The binder covers a mostly helical surface of the cyanobacterial heterocyst frequency control protein PatD, where a nonpolar patch is flanked by basic side chains. Structures and outcomes here are computed rather than measured, so each verdict on binding is a prediction drawn from a modelled interface.

The target sequence is: MLPKSHFPLLSDWLNLLVEFQKIFTSNSDDIDQIFSQWRKIQNYLQTEIMTFEENNIDISAFPQWQSWQRETHRYWKLINTELLFWKSSVSPSTKQKRKESVLQHLQGMIQLTIKNQ

The starting design, a 72-residue minibinder, is: MSSSLKKSIKRQLRRFLRRFRRAAENGTFDPDDAQDFFLDYYRYFPDDDDAMDVLDDFLEELLRLLAAARRS

Here is the predicted structure of the unmutated complex.
Amino acid sequence: MLPKSHFPLLSDWLNLLVEFQKIFTSNSDDIDQIFSQWRKIQNYLQTEIMTFEENNIDISAFPQWQSWQRETHRYWKLINTELLFWKSSVSPSTKQKRKESVLQHLQGMIQLTIKNQ
Amino acid sequence: MSSSLKKSIKRQLRRFLRRFRRAAENGTFDPDDAQDFFLDYYRYFPDDDDAMDVLDDFLEELLRLLAAARRS
């Protein structure tokens, strides 16, 4: 469990992910809305999560925080690639396959975040 | 990751991009196979930041090939 000093960051991150999950599940025809929310997620990761300094965290919990940062960043990269492939896919069966994979990995990232609250 | 492994990954990805480009020219291009092949590398090297950087570099090239194949 990560120290409470970063708990607001995890809560904000979780809210962004759940909102994306809702948007992408409910209306995959609105490309602009989907990628607008995805850009908010990207910006938060880059500006708030990956820049969170070690002096803001109890030194005993810092390795756990770093592990979470790396694992979350890897999830983000995979999902981002799958989203770009989903957007570019011409075949309906491929679009559905990519959508399902995005949602599967997104749920994994959500659970990872809940586990570290 | 060693520079030898990084070079091997780059060489392999370049070979596969050439194969997919030739398939597009011949009318046998399958975008699903190209995407699946590329995603296998994320699964193959999940904990290697250098491998991820190589994959990021090739993603833009693959997206251009996929877009070109749609127009042809």
């Amino acid at each position: 469990m990560l120290p409470k000093s970063h708990f607001p960051l995890l809560s904000d991150w979780l809210n962004l992910l759940v909102e994306f999950q809702k948007i992408f599940t409910s209306n995959s025809d609105d490309i602009d809305q989907i990628f607008s929310q995805w850009r908010k997620i990207q910006n938060y990761l880059q500006t708030e999560i990956m820049t969170f300094e070690e002096n803001n965290i109890d030194i005993s919990a810092f390795p756990q925080w770093q592990s979470w940062q790396r694992e979350t960043h890897r999830y983000w990269k995979l999902i981002n690639t799958e989203l770009l492939f989903w957007k570019s896919s011409v075949s309906p069966s491929t679009k559905q396959k990519r959508k399902e994979s995005v949602l599967q990995h997104l749920q994994g990232m959500i659970q990872l975040t809940i586990k570290n609250q | 990751m060693s520079s030898s492994l990084k070079k091997s990954i780059k060489r392999q990805l370049r070979r596969f991009l050439r194969r997919f480009r030739r398939a597009a020219e011949n009318g046998t291009f399958d975008p699903d196979d190209a995407q699946d092949f590329f995603l296998d590398y994320y699964r193959y090297f999940p904990d290697d930041d250098d491998a991820m950087d190589v994959l990021d570099d090739f993603l833009e090239e693959l997206l251009r090939l996929l877009a070109a194949a749609r127009r042809s």

Initially, the binder's second and third helices gather around target Thr81 and Phe85, while its aspartates pair with target Lys77, Lys97 and Arg98. Each step modifies the current lead and is compared with it, and every substitution is in the binder.

Step 1 combines Leu39→Met, Tyr42→Thr and Leu62→Arg, and is predicted to be very harmful. Leu39 and Leu62 normally rest against target Phe85, and Tyr42 hydrogen-bonds to target Thr81. The variant has no reliable pose, so its contacts are unknown, though a charge beside the phenyl ring could be costly.

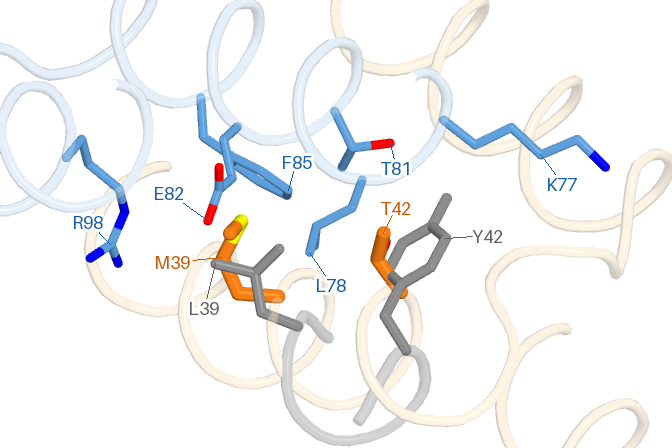
Leu39→Met and Tyr42→Thr near target Thr81, Glu82 and Phe85, with old side chains gray, new ones orange and target residues blue. Throughout, dashed lines are the polar contacts of just the one model drawn; the text follows the consensus of the predictions, so the two can differ.

In step 2, Gln35→Val, Leu62→Ile and Arg70→Met are predicted to make binding much worse. Gln35 hydrogen-bonds to target Ser89, Arg98 and the Phe85 backbone, and binder Arg70 to the backbone of target Ser88. Neither replacement can reproduce that bonding, which may explain why no dependable complex emerges.

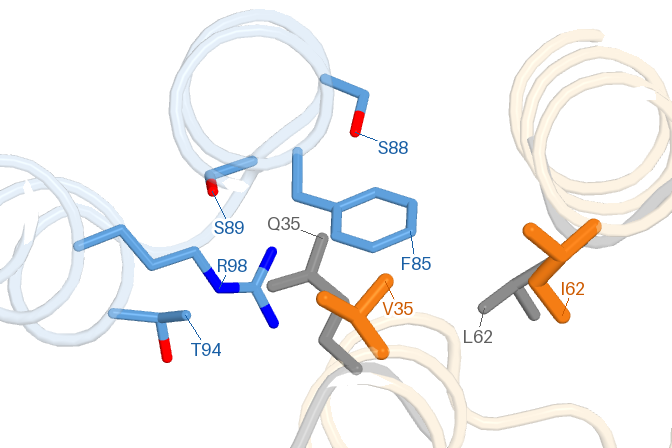
Gln35→Val and Leu62→Ile beside target Phe85, Ser89 and Arg98.

Step 3 introduces Asp36→Thr, Leu39→Ala and Asp56→Arg, a set predicted to be strongly harmful. It removes the carboxylates that pair with target Lys97, Arg98 and Lys77, and shortens a side chain lying against target Phe85. The binder's placement becomes uncertain, and the blame cannot be divided.

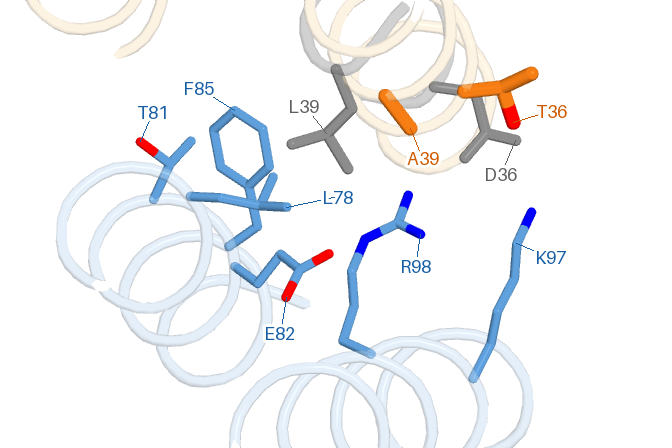
Leu39→Ala and Asp36→Thr, superimposed on the earlier design's pose, with target Phe85, Lys97 and Arg98.

With Leu39→Phe, Tyr42→Arg and Leu63→Phe, the step 4 variant is predicted to bind far worse. Both leucines touch target Phe85, where larger rings may crowd one another, and arginine brings positive charge toward an already basic surface. These remain conjectures, since no trustworthy pose is found.

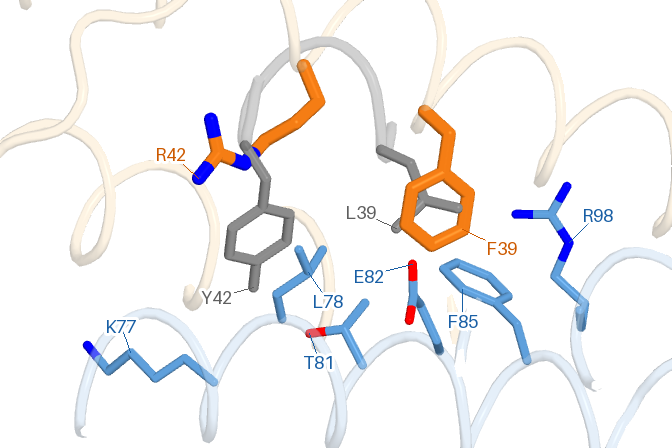
Leu39→Phe and Tyr42→Arg with target Lys77, Thr81 and Phe85.

Step 5 makes the single substitution Asp32→Glu, which is predicted to be helpful. Like the aspartate, Glu32 touches and hydrogen-bonds to target Thr94, but it adds a salt bridge to target Lys97 and a backbone hydrogen bond with target Arg98. The extra methylene probably brings the lysine within reach. This variant becomes the current lead.

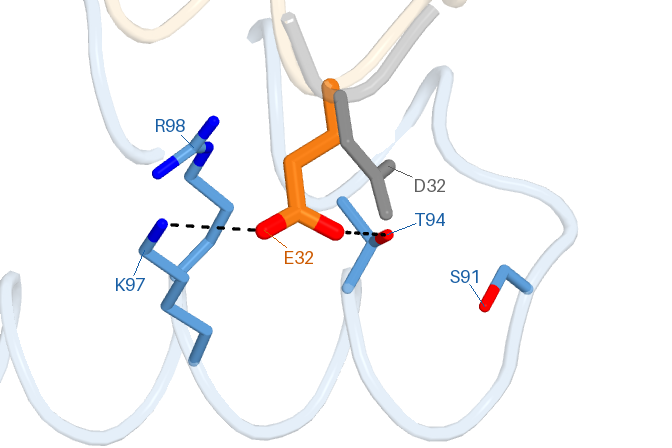
Asp32→Glu next to target Thr94, Lys97 and Arg98.

Gln35→Met, Tyr42→Met and Arg70→Ala, tried in step 6, are predicted to be very harmful together. They remove the groups that hydrogen-bond to target Ser89, Arg98 and Thr81, as well as the side chain lying on target Ser88 and Val90. Without a credible pose, no single loss can be held responsible.

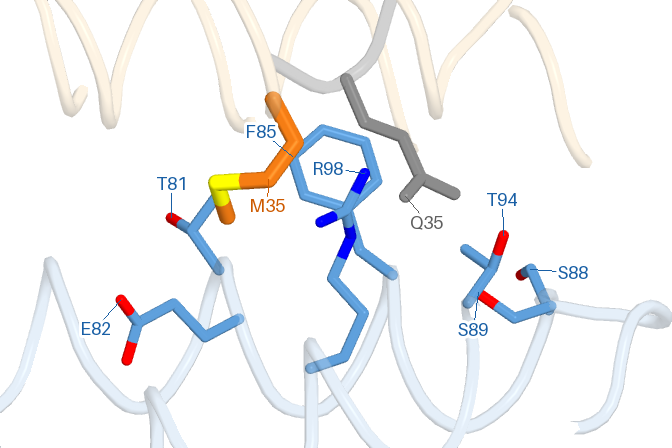
Gln35→Met among target Phe85, Ser89 and Arg98.

Step 7 brings together Tyr42→Met, Arg43→Tyr and Leu62→Val, and the variant is predicted to bind better. Met42 gives up the hydrogen bond to target Thr81 but still packs against it and Leu78, and now meets Lys77. Whereas Arg43 has no lasting contact, Tyr43 lies against target Leu78 and His105 and hydrogen-bonds to Glu82. Val62 stays on target Phe85, and binder Asp47 gains a backbone hydrogen bond with target Arg74. The tyrosine is a plausible source of the gain, though it is not tested alone. All three substitutions carry forward, which suggests that Met42 by itself does not account for step 6.

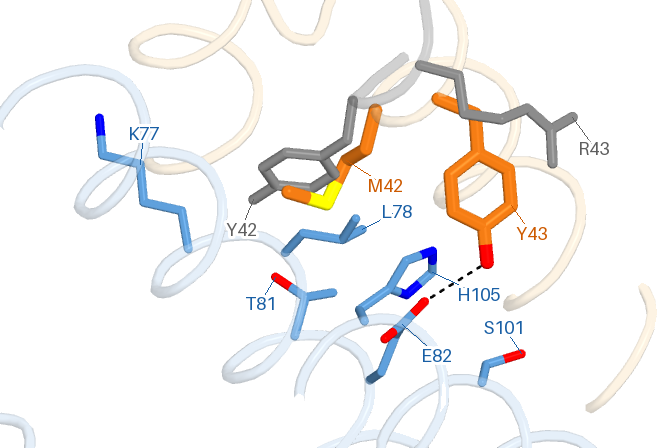
Tyr42→Met and Arg43→Tyr with target Leu78, Thr81, Glu82 and His105.

In step 8, Asp47→Asn and Leu63→Val are predicted to be harmless but bring no gain. Asn47 loses the salt bridge and backbone hydrogen bond to target Arg74, and Val63 keeps target Leu84 while losing Phe85. New packing by binder Met52 on Arg74 and binder Leu59 on Leu84 may compensate. The current lead stays.

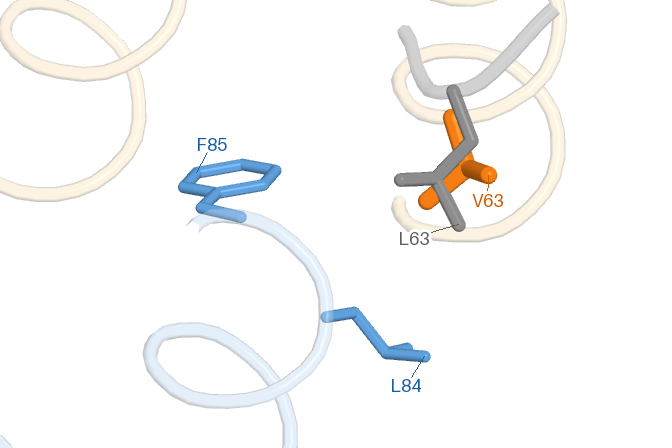
Leu63→Val beside target Leu84 and Phe85.

Asp49→Glu, the only substitution in step 9, leaves predicted binding about the same. Asp49 forms a salt bridge with target Arg74, whereas Glu49 only grazes target Arg70, Arg74 and Lys77, and the backbone bond from Asp47 also lapses. These links at the edge of the site appear dispensable here. The substitution is not kept.

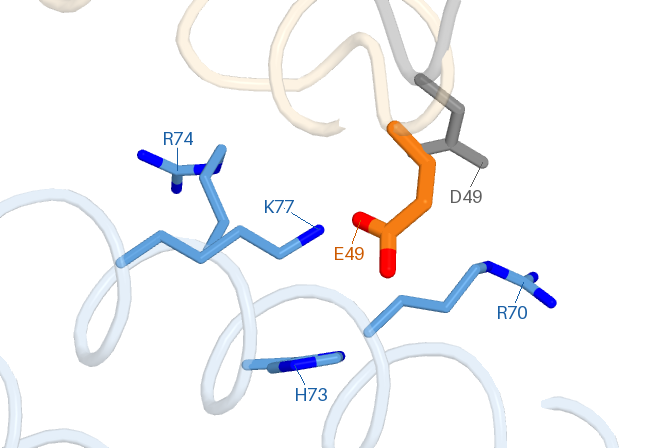
Asp49→Glu near target Arg70, Arg74 and Lys77.

Step 10 tries Met42→Ile, Asp47→Glu and Leu59→Ile, which are predicted to be severely harmful. Ile42 no longer reaches target Lys77, and Ile59 leaves target Phe85, merely brushing Thr81 and Leu84. Binder residues 47 and 49 lose their salt bridges to target Arg74, and binder Arg70 its packing on target Ser88. Since losses at Arg74 are tolerated in steps 8 and 9, a poor fit of the β-branched isoleucines is the likelier cause.

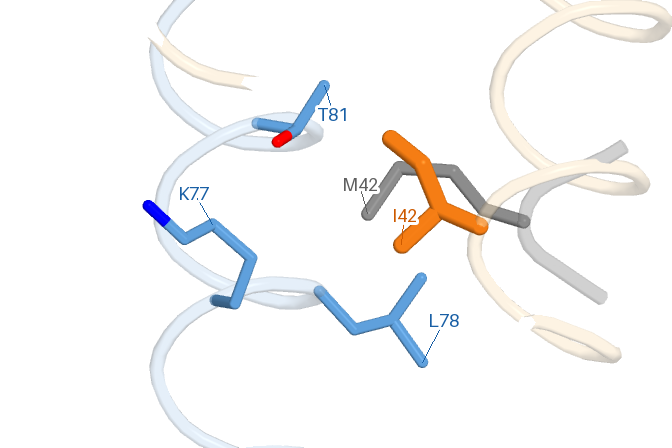
Met42→Ile with target Lys77, Leu78 and Thr81.

Step 11 pairs Glu32→Lys with Pro46→Met, and the combination is predicted to be helpful. Met46 retains the proline's backbone hydrogen bond to target Arg74 and adds packing against Arg74, Tyr75 and Leu78. Binder Asp49 and Met52 gain packing on target Arg70 and Arg74, respectively, while the Asp47 backbone bond and the packing of binder Arg70 on target Ser88 disappear. Lys32 still touches target Thr94, but loses its hydrogen bond and puts a like charge near Lys97, its former salt-bridge partner. The methionine probably outweighs that cost, although neither substitution is isolated. Both enter the current lead.

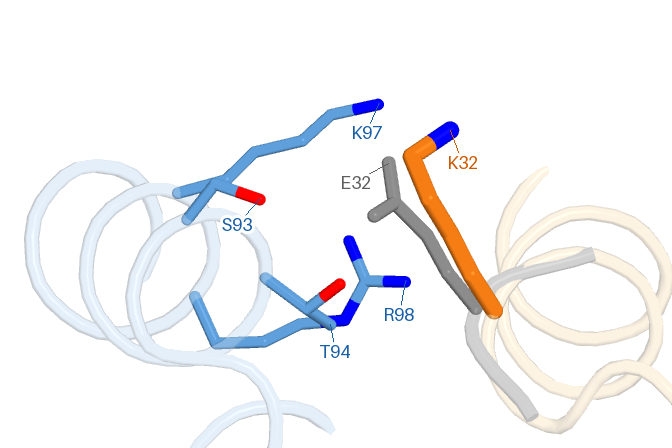
Glu32→Lys beside target Thr94 and Lys97.

The step 12 variant, carrying Gln35→Ile, Asp49→Asn and Asp56→Glu, is predicted to bind much worse. Isoleucine cannot replace the glutamine's hydrogen bonds, which now include target Ser88. Asparagine lacks the charge that pairs with target Arg70 and Arg74, and glutamate lengthens a side chain resting on target Lys77. The model cannot settle on a pose.

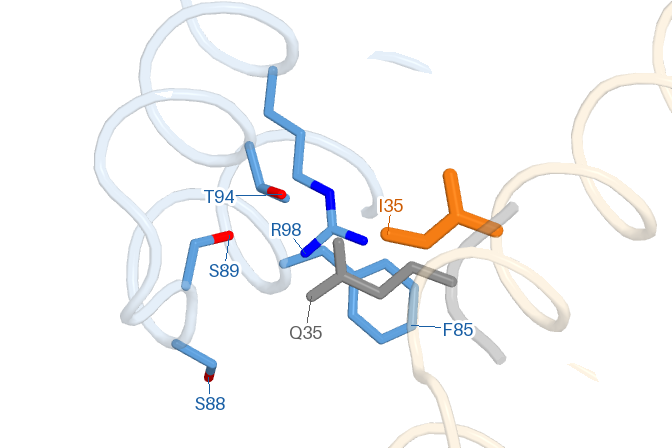
Gln35→Ile with target Phe85, Ser88, Ser89 and Arg98.

For step 13, Lys6→Arg, Gln35→Met and Met52→Leu are predicted to be highly harmful. Lys6 makes no persistent target contact, while Met52 lies across target Arg74, Lys77 and Leu78. Once again a variant lacking the Gln35 amide has no convincing pose, which implicates that group without clearing Leu52.

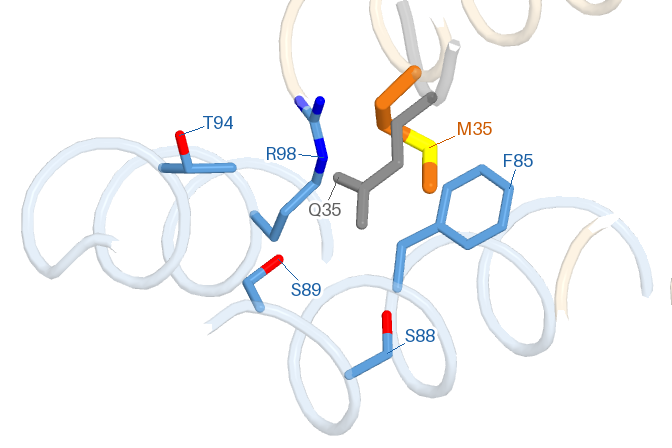
Gln35→Met, overlaid on the earlier design's pose, with target Phe85, Ser89 and Arg98.

Step 14 tests Met52→Arg alone, and it is predicted to bind far worse. Arg52 hardly meets target Arg74 and Lys77 and loses Leu78 entirely. Binder Met46 loses its backbone hydrogen bond, and Asp49 and Leu59 lose packing. New salt bridges from binder Asp47 and Asp56 to target Arg74 and Lys77 do not rescue the variant. Methionine can lie along the aliphatic stems of these basic residues, whereas arginine is probably repelled by their tips.

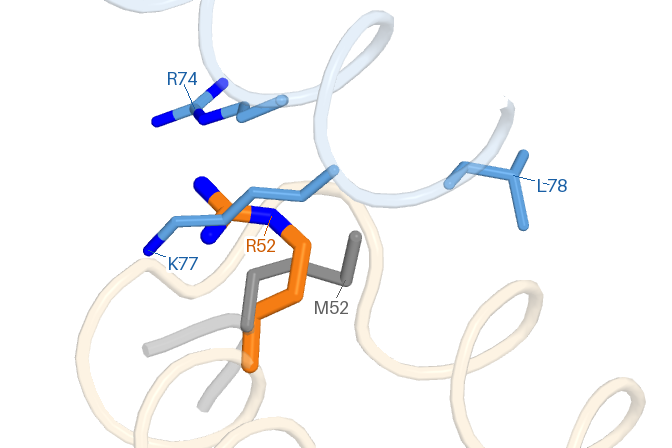
Met52→Arg among target Arg74, Lys77 and Leu78.

In step 15, Met42→Leu and Tyr43→Glu are predicted to do substantial harm. Leu42, like Ile42, keeps target Leu78 and Thr81 but misses Lys77. Glu43 still touches Leu78, but loses target His105 and replaces the hydrogen bond to target Glu82 with a close approach of like charges. Repulsion and reduced packing may both contribute.

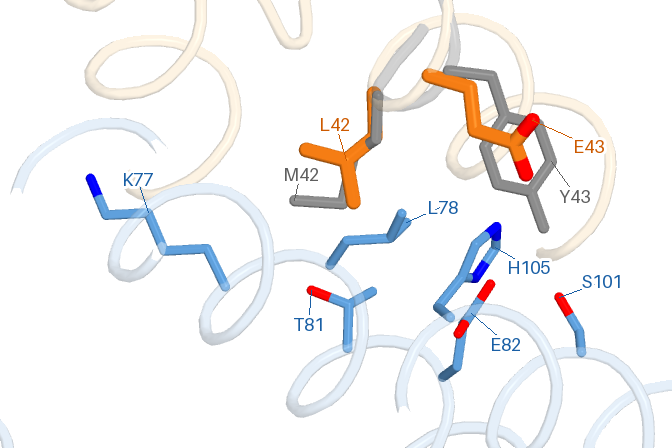
Tyr43→Glu and Met42→Leu with target Lys77, Leu78, Glu82 and His105.

Step 16 applies Asp48→Phe and Leu59→Glu, and is predicted to be very harmful. Residue 48 only skims target Arg74 in either form, so position 59 is the more likely cause. Glu59 hydrogen-bonds to target Thr81 but abandons Phe85, while binder Leu39 loses its packing on Thr81, and binder Met42 and Asp56 lose theirs on target Lys77. The new bond presumably cannot repay the cost of placing a carboxylate in a nonpolar cluster.

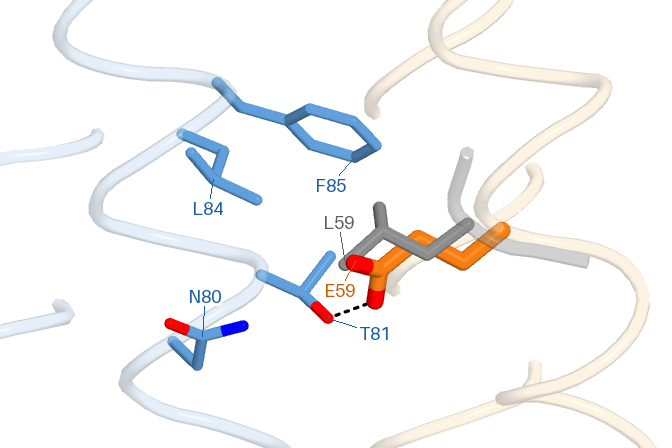
Leu59→Glu near target Thr81, Leu84 and Phe85.

With Met42→Tyr, Asp49→Pro and Val62→Lys, step 17 is predicted to bind far worse. Proline removes the salt bridges to target Arg70 and Arg74, and lysine puts a charge where valine meets target Phe85. Tyr42 is accommodated in earlier leads, making it a weaker suspect, but no reliable pose is available to check this.

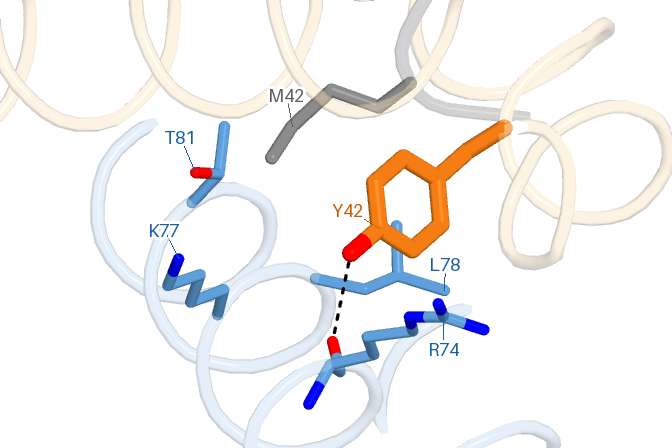
Met42→Tyr with target Lys77, Leu78 and Thr81.

The best design overall comes from step 11 and differs from the start by Asp32→Lys, Tyr42→Met, Arg43→Tyr, Pro46→Met and Leu62→Val. It is predicted to bind far better than the starting design, with a confidently modelled interface.

Its sequence is: MSSSLKKSIKRQLRRFLRRFRRAAENGTFDPKDAQDFFLDYMYYFMDDDDAMDVLDDFLEEVLRLLAAARRS

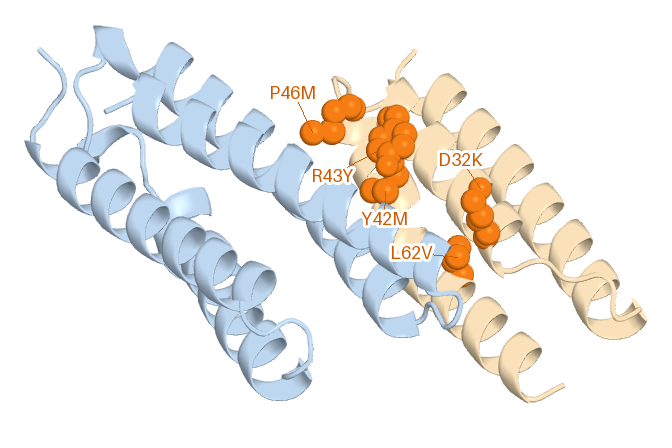
The whole final complex, with the target pale blue, the binder pale orange and side chains that differ from the start as orange spheres.

The predictions favor a nonpolar cluster around target Thr81, Leu84 and Phe85, supplied by binder Phe38, Leu39, Leu59, Val62, Leu63 and Leu66. Beside it, they favor glutamine at position 35 for hydrogen bonding to target Ser88, Ser89, Arg98 and the Phe85 backbone. Every variant replacing it fares much worse, although always with other substitutions present. Around target Leu78, they favor flexible methionines at 42, 46 and 52, which also cover the stems of Arg74 and Lys77, and a tyrosine at 43 that hydrogen-bonds to Glu82.

Binder aspartates at 36, 49, 53 and 56 complement the basic rim, but some peripheral salt bridges appear expendable, and the best design tolerates lysine at 32. The predictions most clearly disfavor arginine at 52. On the evidence of combined substitutions, they also argue against charged side chains at 59 or 62, an acid at 43, and isoleucine or leucine in place of Met42.